A helical minibinder against an Hcp1-family protein

The starting design was a 94-residue minibinder that laid its first two helices against a type VI secretion system effector of the Hcp1 family. None of the binders described here was made or assayed, and their structures and binding effects are all predictions.

Target sequence: MAQDTFIKINGCDGESQDASHLNEIDVIGWRWKISQDSTMMAGSGGGAGKASVSDLEFTHKLDRASPNLAKYCFTGKHVDQVKLTVRKAGGMPFEYLKITMYDVIITQVEPIGGGDECHEDVHLSFSTMKHEYFVQNALGGSGGAVTATLYIKNNTTN

Starting binder sequence: SEEELEARQELQAFAVFLADFRKFLEKIAEELGDEKEVEKFKEETRDELEEVFDVYIEAAEKNSLKLYKKARKKRKKFRVKVVKEYNKRLRENQ

The two are predicted to dock like this:
Amino acid sequence: MAQDTFIKINGCDGESQDASHLNEIDVIGWRWKISQDSTMMAGSGGGAGKASVSDLEFTHKLDRASPNLAKYCFTGKHVDQVKLTVRKAGGMPFEYLKITMYDVIITQVEPIGGGDECHEDVHLSFSTMKHEYFVQNALGGSGGAVTATLYIKNNTTN
Amino acid sequence: SEEELEARQELQAFAVFLADFRKFLEKIAEELGDEKEVEKFKEETRDELEEVFDVYIEAAEKNSLKLYKKARKKRKKFRVKVVKEYNKRLRENQ
């Protein structure tokens, strides 16, 4: 499925020309993982193992945002909000995933060669994540969202 | 445009510069074997490195080749300082 992915990092404008995501960073790929230690005695609902959450990682082509990303990483600057948007491309575009991160630190910026152009891998650590998944056509057009908010530093959810 | 291509090349040079600086830090760590000396080197160069970042940030925000060329001059001066400090520490460690 063809799709467009954008990430908006406050203070780090990219080069997107998209009408709805102007000056955001065009994302080539991204990855995020959440895992849970499990116990054999699953009857301990309130005492379940500790959840483990990775940084959000994304790759983009070297662009206007790159010097800001590098400085923010070098100085450990806190960014109040970062939003990743994934949109189904084509004749009927639909934004089906939005991930909003709060109190963000850029923990890694790594330029990567090995092709015709320079890319960067960027890692984001955050205290809170809002995960919104949107359904199209199942409800006759605009569907509702399935929303989860994770409080990573407190290891809690809503 | 030709100016846009030149600006992109300056941005690529910035990325290479960052990779090279990381390599210098790794070599200093290997040669000195002392985390305290590596941290001292980082602190001694921090303000000048941030100035390099600041000019590249402005150049990129304004898409200004003139500012990219200013940033290149600052980057090159910083690189000379880094090489000088690295060579100094190598001699002292022998």
């Amino acid at each position: 499925m063809a799709q467009d992915t954008f990430i908006k990092i406050n203070g780090c404008d990219g080069e997107s020309q998209d009408a709805s995501h102007l000056n955001e960073i065009d994302v080539i790929g991204w990855r995020w993982k959440i895992s849970q230690d499990s116990t054999m005695m699953a009857g301990s609902g309130g005492g379940a193992g500790k959840a483990s959450v990775s940084d959000l990682e994304f790759t983009h082509k070297l662009d206007r945002a790159s010097p800001n990303l590098a400085k923010y990483c070098f100085t450990g600057k806190h960014v109040d909000q970062v939003k990743l948007t994934v949109r189904k491309a084509g004749g009927m575009p639909f934004e089906y995933l939005k991930i909003t991160m709060y109190d963000v630190i850029i923990t890694q910026v790594e330029p990567i060669g090995g092709g015709d152009e320079c890319h960067e891998d960027v890692h984001l650590s955050f205290s809170t994540m809002k995960h919104e998944y949107f359904v199209q056509n199942a409800l006759g057009g605009s569907g509702g969202a399935v929303t989860a908010t994770l409080y990573i530093k407190n290891n809690t959810t809503n | 445009s030709e100016e846009e291509l030149e600006a992109r090349q300056e941005l690529q040079a910035f990325a290479v510069f960052l990779a090279d600086f990381r390599k210098f830090l790794e070599k200093i760590a290997e040669e000195l074997g002392d985390e305290k000396e590596v941290e001292k080197f980082k602190e001694e160069t921090r303000d000048e490195l941030e100035e390099v970042f600041d000019v590249y940030i402005e150049a990129a925000e304004k898409n200004s080749l003139k500012l990219y060329k200013k940033a290149r001059k600052k980057r090159k001066k910083f690189r000379v300082k880094v090489v000088k400090e690295y060579n100094k520490r190598l001699r002292e460690n022998q």

On the binder's first helix, R8 formed a salt bridge with target E15, while L11, Q12, F14 and A15 covered a surface made of target L62, D63, P67, A70 and P111. The second helix followed a helical stretch of the target. Binder R46, L49, E50 and F53 gathered around target F74, and binder Y56, I57 and A60 around target P67. Alongside this packing, binder D54 paired with target K71, and binder E61 made a hydrogen bond to target N68. Each mutant was compared with the reference, meaning the best design up to that point, which was initially the starting design.

The first mutant combined R to H at position 8 with F to E at position 53. Besides its salt bridge, R8 had a hydrogen bond to the backbone of target L62, and F53 lay against target K71 and F74. Predicted binding was much weaker, and the mutant could not be placed reliably on the target. Histidine is shorter than arginine and mostly uncharged, and glutamate brings charge to a largely nonpolar contact, so either mutation could have been responsible.

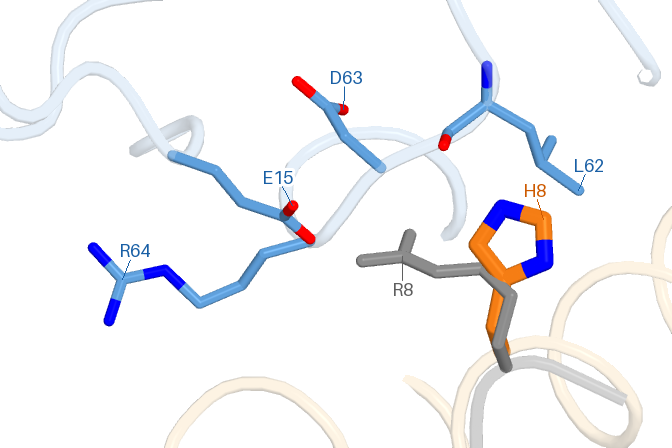
R to H at binder position 8, overlaid on the earlier design's pose, with the old side chain in gray, the new one in orange and target E15, L62, D63 and R64 in blue. Only one of the repeated predictions is pictured each time, with dashes for its possible hydrogen bonds; the text counts only contacts that most of the models share.

Next, A to L at position 15 was paired with F to I at position 53. A15 rested on target L62 and P111, and F53 on target K71 and F74. The pair was computed to be unfavorable. L15 kept the alanine's partners, whereas I53 held on to target K71 but no longer reached F74. Crowding at position 15 or a poor fit of the β-branched isoleucine may have contributed.

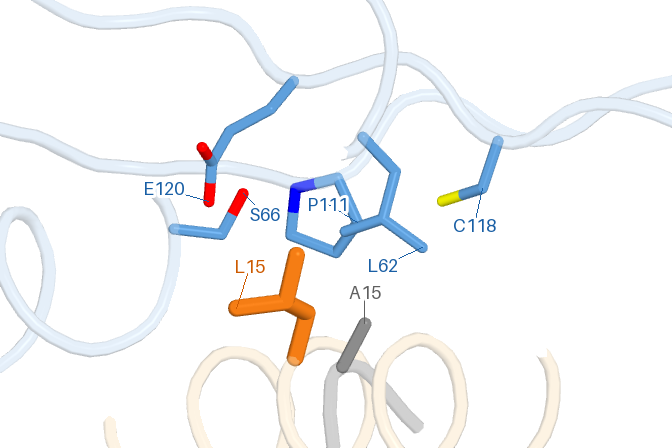
A to L at binder position 15, with target L62, S66, P111, C118 and E120.

Another mutant carried F to W at position 53 and A to T at position 60, enlarging the ring that met target K71 and F74 and the methyl group that met target R64 and P67. These mutations were predicted to impair binding severely. No dependable arrangement of the complex emerged, possibly because one or both sites lacked room for the added bulk.

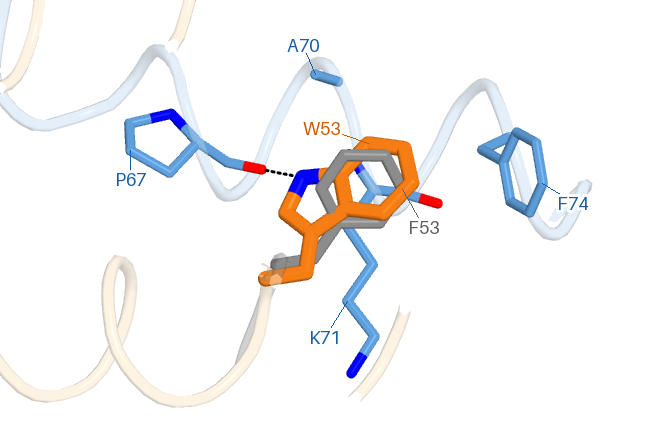
F to W at binder position 53, with target P67, A70, K71 and F74.

A to G at position 15 was then combined with V to A at position 82. A15 touched target L62 and P111, while V82, on the third helix, had no lasting contact with the target. Predicted binding was stronger, and this mutant became the reference. G15 only grazed the alanine's partners, and A82 stayed out of the interface. Binder Q12 lost its contact with target L62, but binder F53 gained one with target A70. Glycine usually costs helix stability, yet removing the methyl group may have let the helices settle more favorably on the target. A contribution from position 82 could not be excluded.

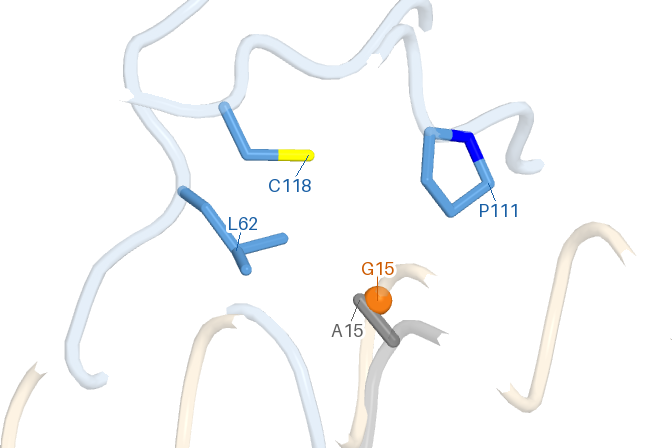
A to G at binder position 15, with target L62, P111 and C118.

On this background, R to K at position 8 accompanied G to F at position 15. R8 still paired with target E15, and G15 lay just within reach of target L62 and P111. The combination was computed to be highly unfavorable and left the binder's position uncertain. A phenyl ring may have been too large for position 15, consistent with the earlier leucine mutant, although lysine may also have been a poor substitute for the longer arginine.

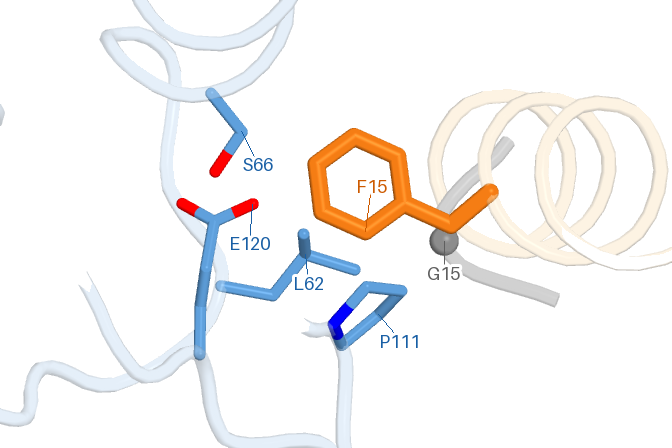
G to F at binder position 15, with target L62, S66, P111 and E120.

A single mutation, L to E at position 11, replaced a side chain nestled among target L62, D63 and P67. Predicted binding was far weaker, with no well-defined complex. Here the loss could be assigned to one position. Glutamate probably gave up hydrophobic packing while placing a negative charge beside that of target D63.

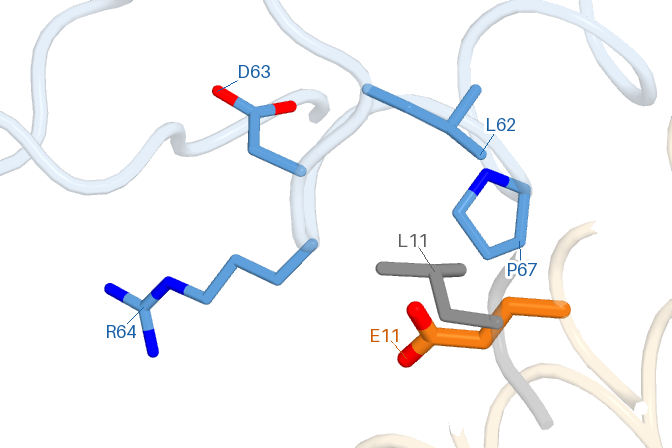
L to E at binder position 11, with target L62, D63, R64 and P67.

T to I at position 45 came together with F to L at position 53. T45 had no consistent partner on the target, and F53 now touched target A70, K71 and F74. The pair was predicted to improve binding, and both mutations entered the reference. L53 retained target A70 and K71 without F74, and I45 made no stable contact. The earlier isoleucine at position 53 had also lost target F74 but lacked the A70 contact, which suggested that fit near A70 mattered more than aromatic character. Isoleucine at position 45 also suits a helix better than threonine, so the credit remained undivided.

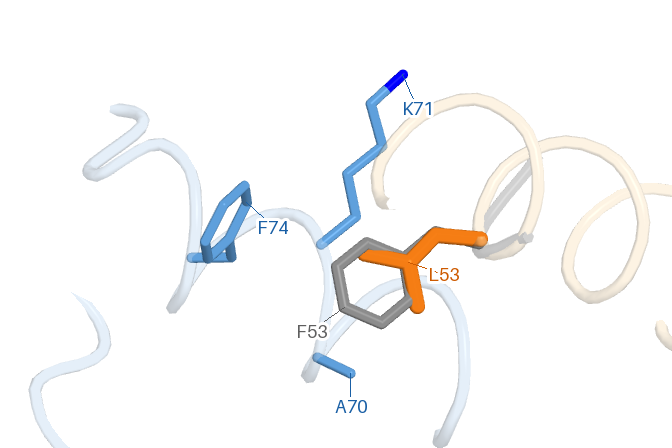
F to L at binder position 53, with target A70, K71 and F74.

The following mutant had A to V at position 19 and D to Q at position 54. A19 brushed target P111, and D54 formed the salt bridge with target K71. Predicted binding weakened sharply. V19 sat more fully against target P111, and binder L53 reached target F74, but Q54 offered target K71 only a hydrogen bond. The added packing perhaps failed to repay the lost charge pair, though valine itself may have disturbed the first helix.

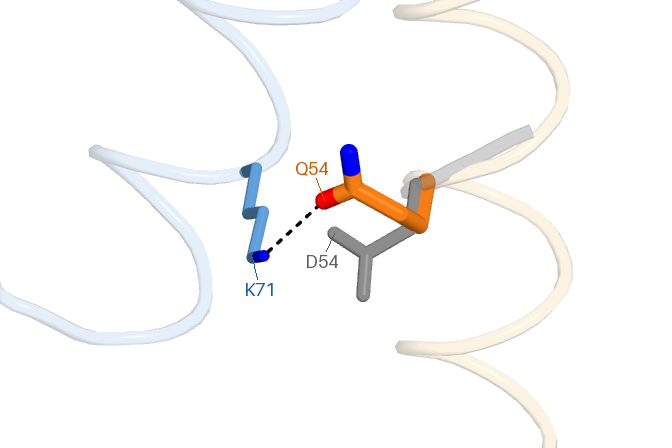
D to Q at binder position 54, with target K71.

N to E at position 87 altered a third-helix residue that had no regular contact with the target. Predicted binding was essentially unchanged, and the mutation was not kept. E87 likewise stayed clear of the target, which probably explained why the new charge mattered so little.

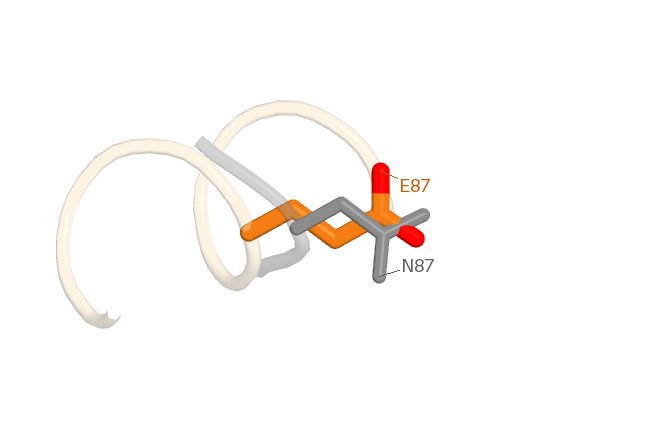
N to E at binder position 87, with no target residue near enough to be drawn.

R to L at position 22 was tried with A to D at position 60. R22 lay along target E110, and A60 against target R64 and P67. The result was computed to be strongly unfavorable. L22 only skimmed target V109, E110 and P111, while D60 gained a salt bridge with target R64 and lost contact with P67. A new charge pair was therefore no guarantee of a predicted gain. The cost may have come from partly burying the aspartate, from the lost proline contact or from the loosely fitting leucine.

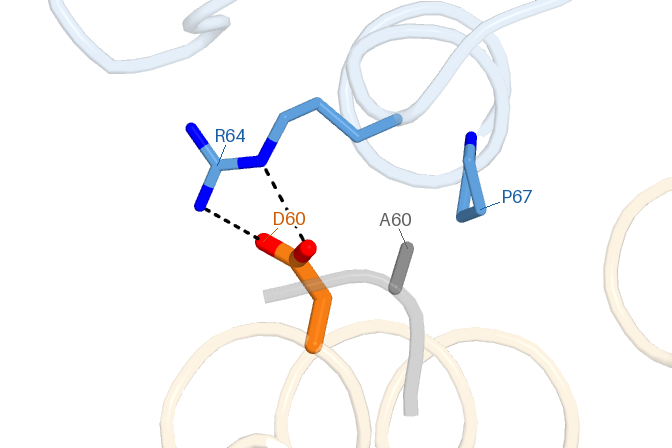
A to D at binder position 60, with target R64 and P67.

R to N at position 22, made alone, replaced the same arginine beside target E110. It was predicted to improve binding and was carried into the reference. N22 formed a hydrogen bond to the backbone of target V109, in a strand. A short amide appears well suited to such an exposed backbone group, for which the leucine side chain had no hydrogen bond to offer.

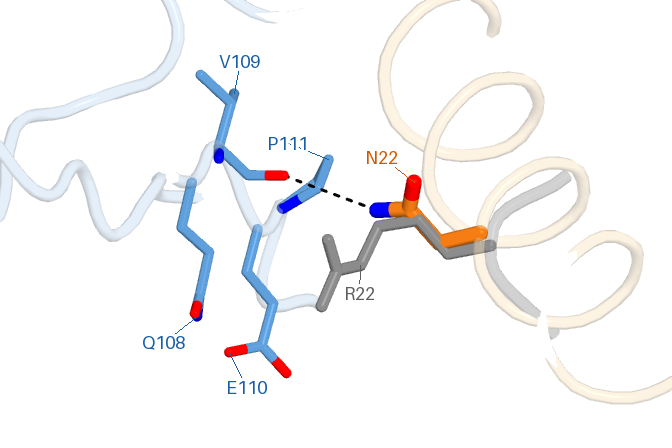
R to N at binder position 22, with target Q108, V109, E110 and P111.

R to Y at position 46 was then joined with L to M at position 53. R46 leaned on target F74, and L53 on target A70 and K71. Predicted binding was weaker. Y46 kept the contact with target F74, and M53 exchanged target A70 for F74. Binder F14 shifted from target S66 to A70, binder L18 left target A70, and binder E50 gained packing and a salt bridge with target K71. Binder N22 lost its backbone hydrogen bond. Such scattered changes suggested that the binder had shifted at the expense of its first helix, although neither mutation could be singled out.

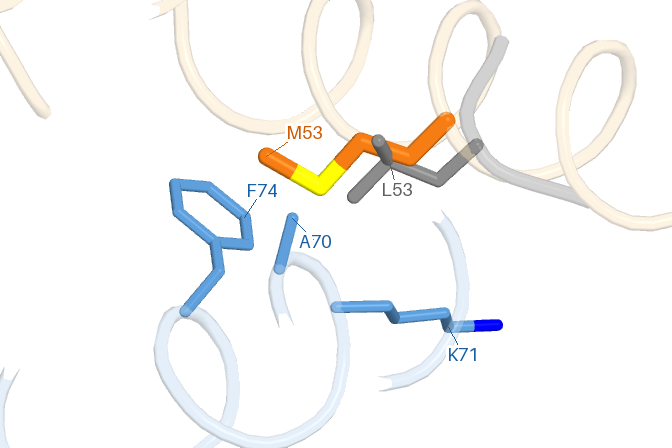
L to M at binder position 53, with target A70, K71 and F74.

Y to R at position 56 changed a residue whose ring rested on target P67. This mutation alone was predicted to impair binding greatly, and no trustworthy placement of the binder was found. Aromatic rings pack well against proline, and a flexible, charged arginine probably could not supply an equivalent surface.

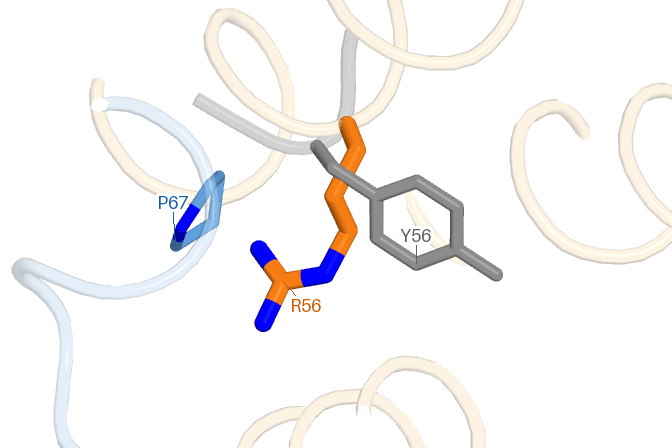
Y to R at binder position 56, with target P67.

I to F at position 57 was combined with A to I at position 60. I57 spanned target P67, N68 and K71, and A60 touched target R64 and P67. The mutations were computed to be unfavorable. F57 kept target P67 but traded N68 and K71 for R64, and I60 added target D63. Binder F21, L25 and K42 came to meet target F74, while binder R8 lost its salt bridge and binder L11 lost target D63 and P67. The larger side chains may have tilted the binder, loosening the start of its first helix.

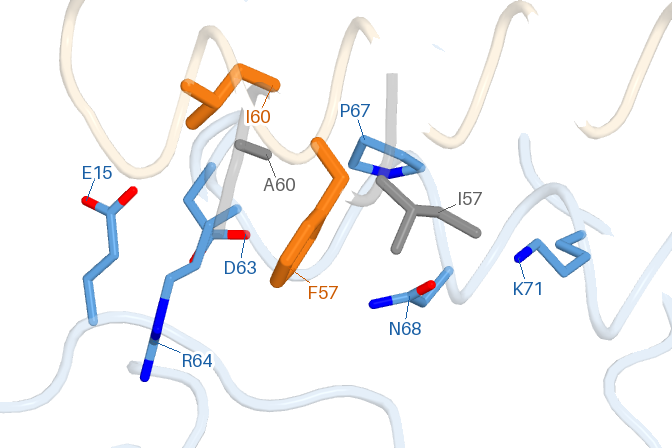
I to F at binder position 57 and A to I at position 60, with target E15, D63, R64, P67, N68 and K71.

I to F at position 45 was paired with L to R at position 49. In the reference, I45 made glancing contact with target F74, and L49 sat against that ring. Predicted binding was much weaker. F45 found no stable partner, although R49 still met target F74, now joined by binder L53. Binder E50 left target T75 and paired with K71, and the hydrogen bond from binder N22 disappeared. A charge beside the aromatic ring may have been costly, but the contacts did not fully explain so large an effect.

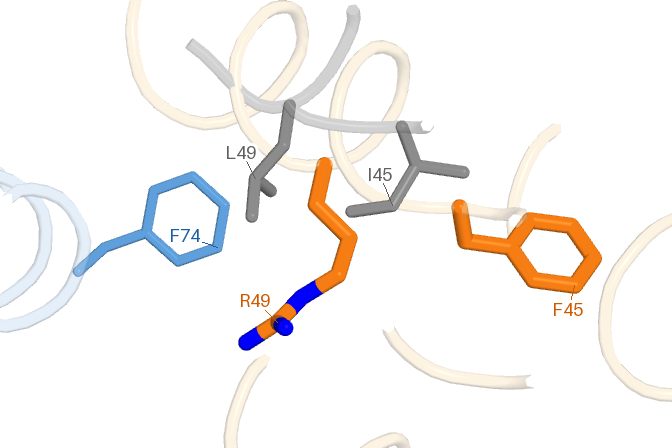
L to R at binder position 49 and I to F at position 45, with target F74.

The best design overall was the reference carrying A to G at position 15, R to N at position 22, T to I at position 45, F to L at position 53 and V to A at position 82. Its predicted binding was far stronger than that of the starting design, and its interface was modelled with confidence.

Final binder sequence: SEEELEARQELQAFGVFLADFNKFLEKIAEELGDEKEVEKFKEEIRDELEEVLDVYIEAAEKNSLKLYKKARKKRKKFRVKAVKEYNKRLRENQ

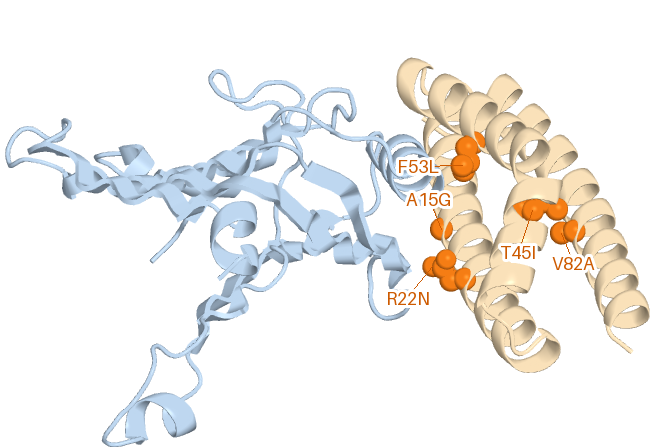
The whole final complex, with the target in pale blue, the binder in pale orange and the side chains that differ from the start as orange spheres.

For this target, the predictions favor close nonpolar packing along L62, P67, A70 and F74. The clearest evidence supports a hydrophobic leucine at binder position 11 and an aromatic tyrosine at 56, both against target P67, together with a short hydrogen-bonding asparagine at 22, facing the backbone of target V109. Paired mutations point more tentatively to very small residues at binder positions 15 and 60, leucines at 49 and 53, and isoleucine at 57. They also support keeping binder R8 opposite target E15 and binder D54 opposite target K71. The predictions argue against charge at the packing positions 11, 49, 53 and 56, and against extra bulk at 15, 57 and 60, even when it brings new contacts elsewhere.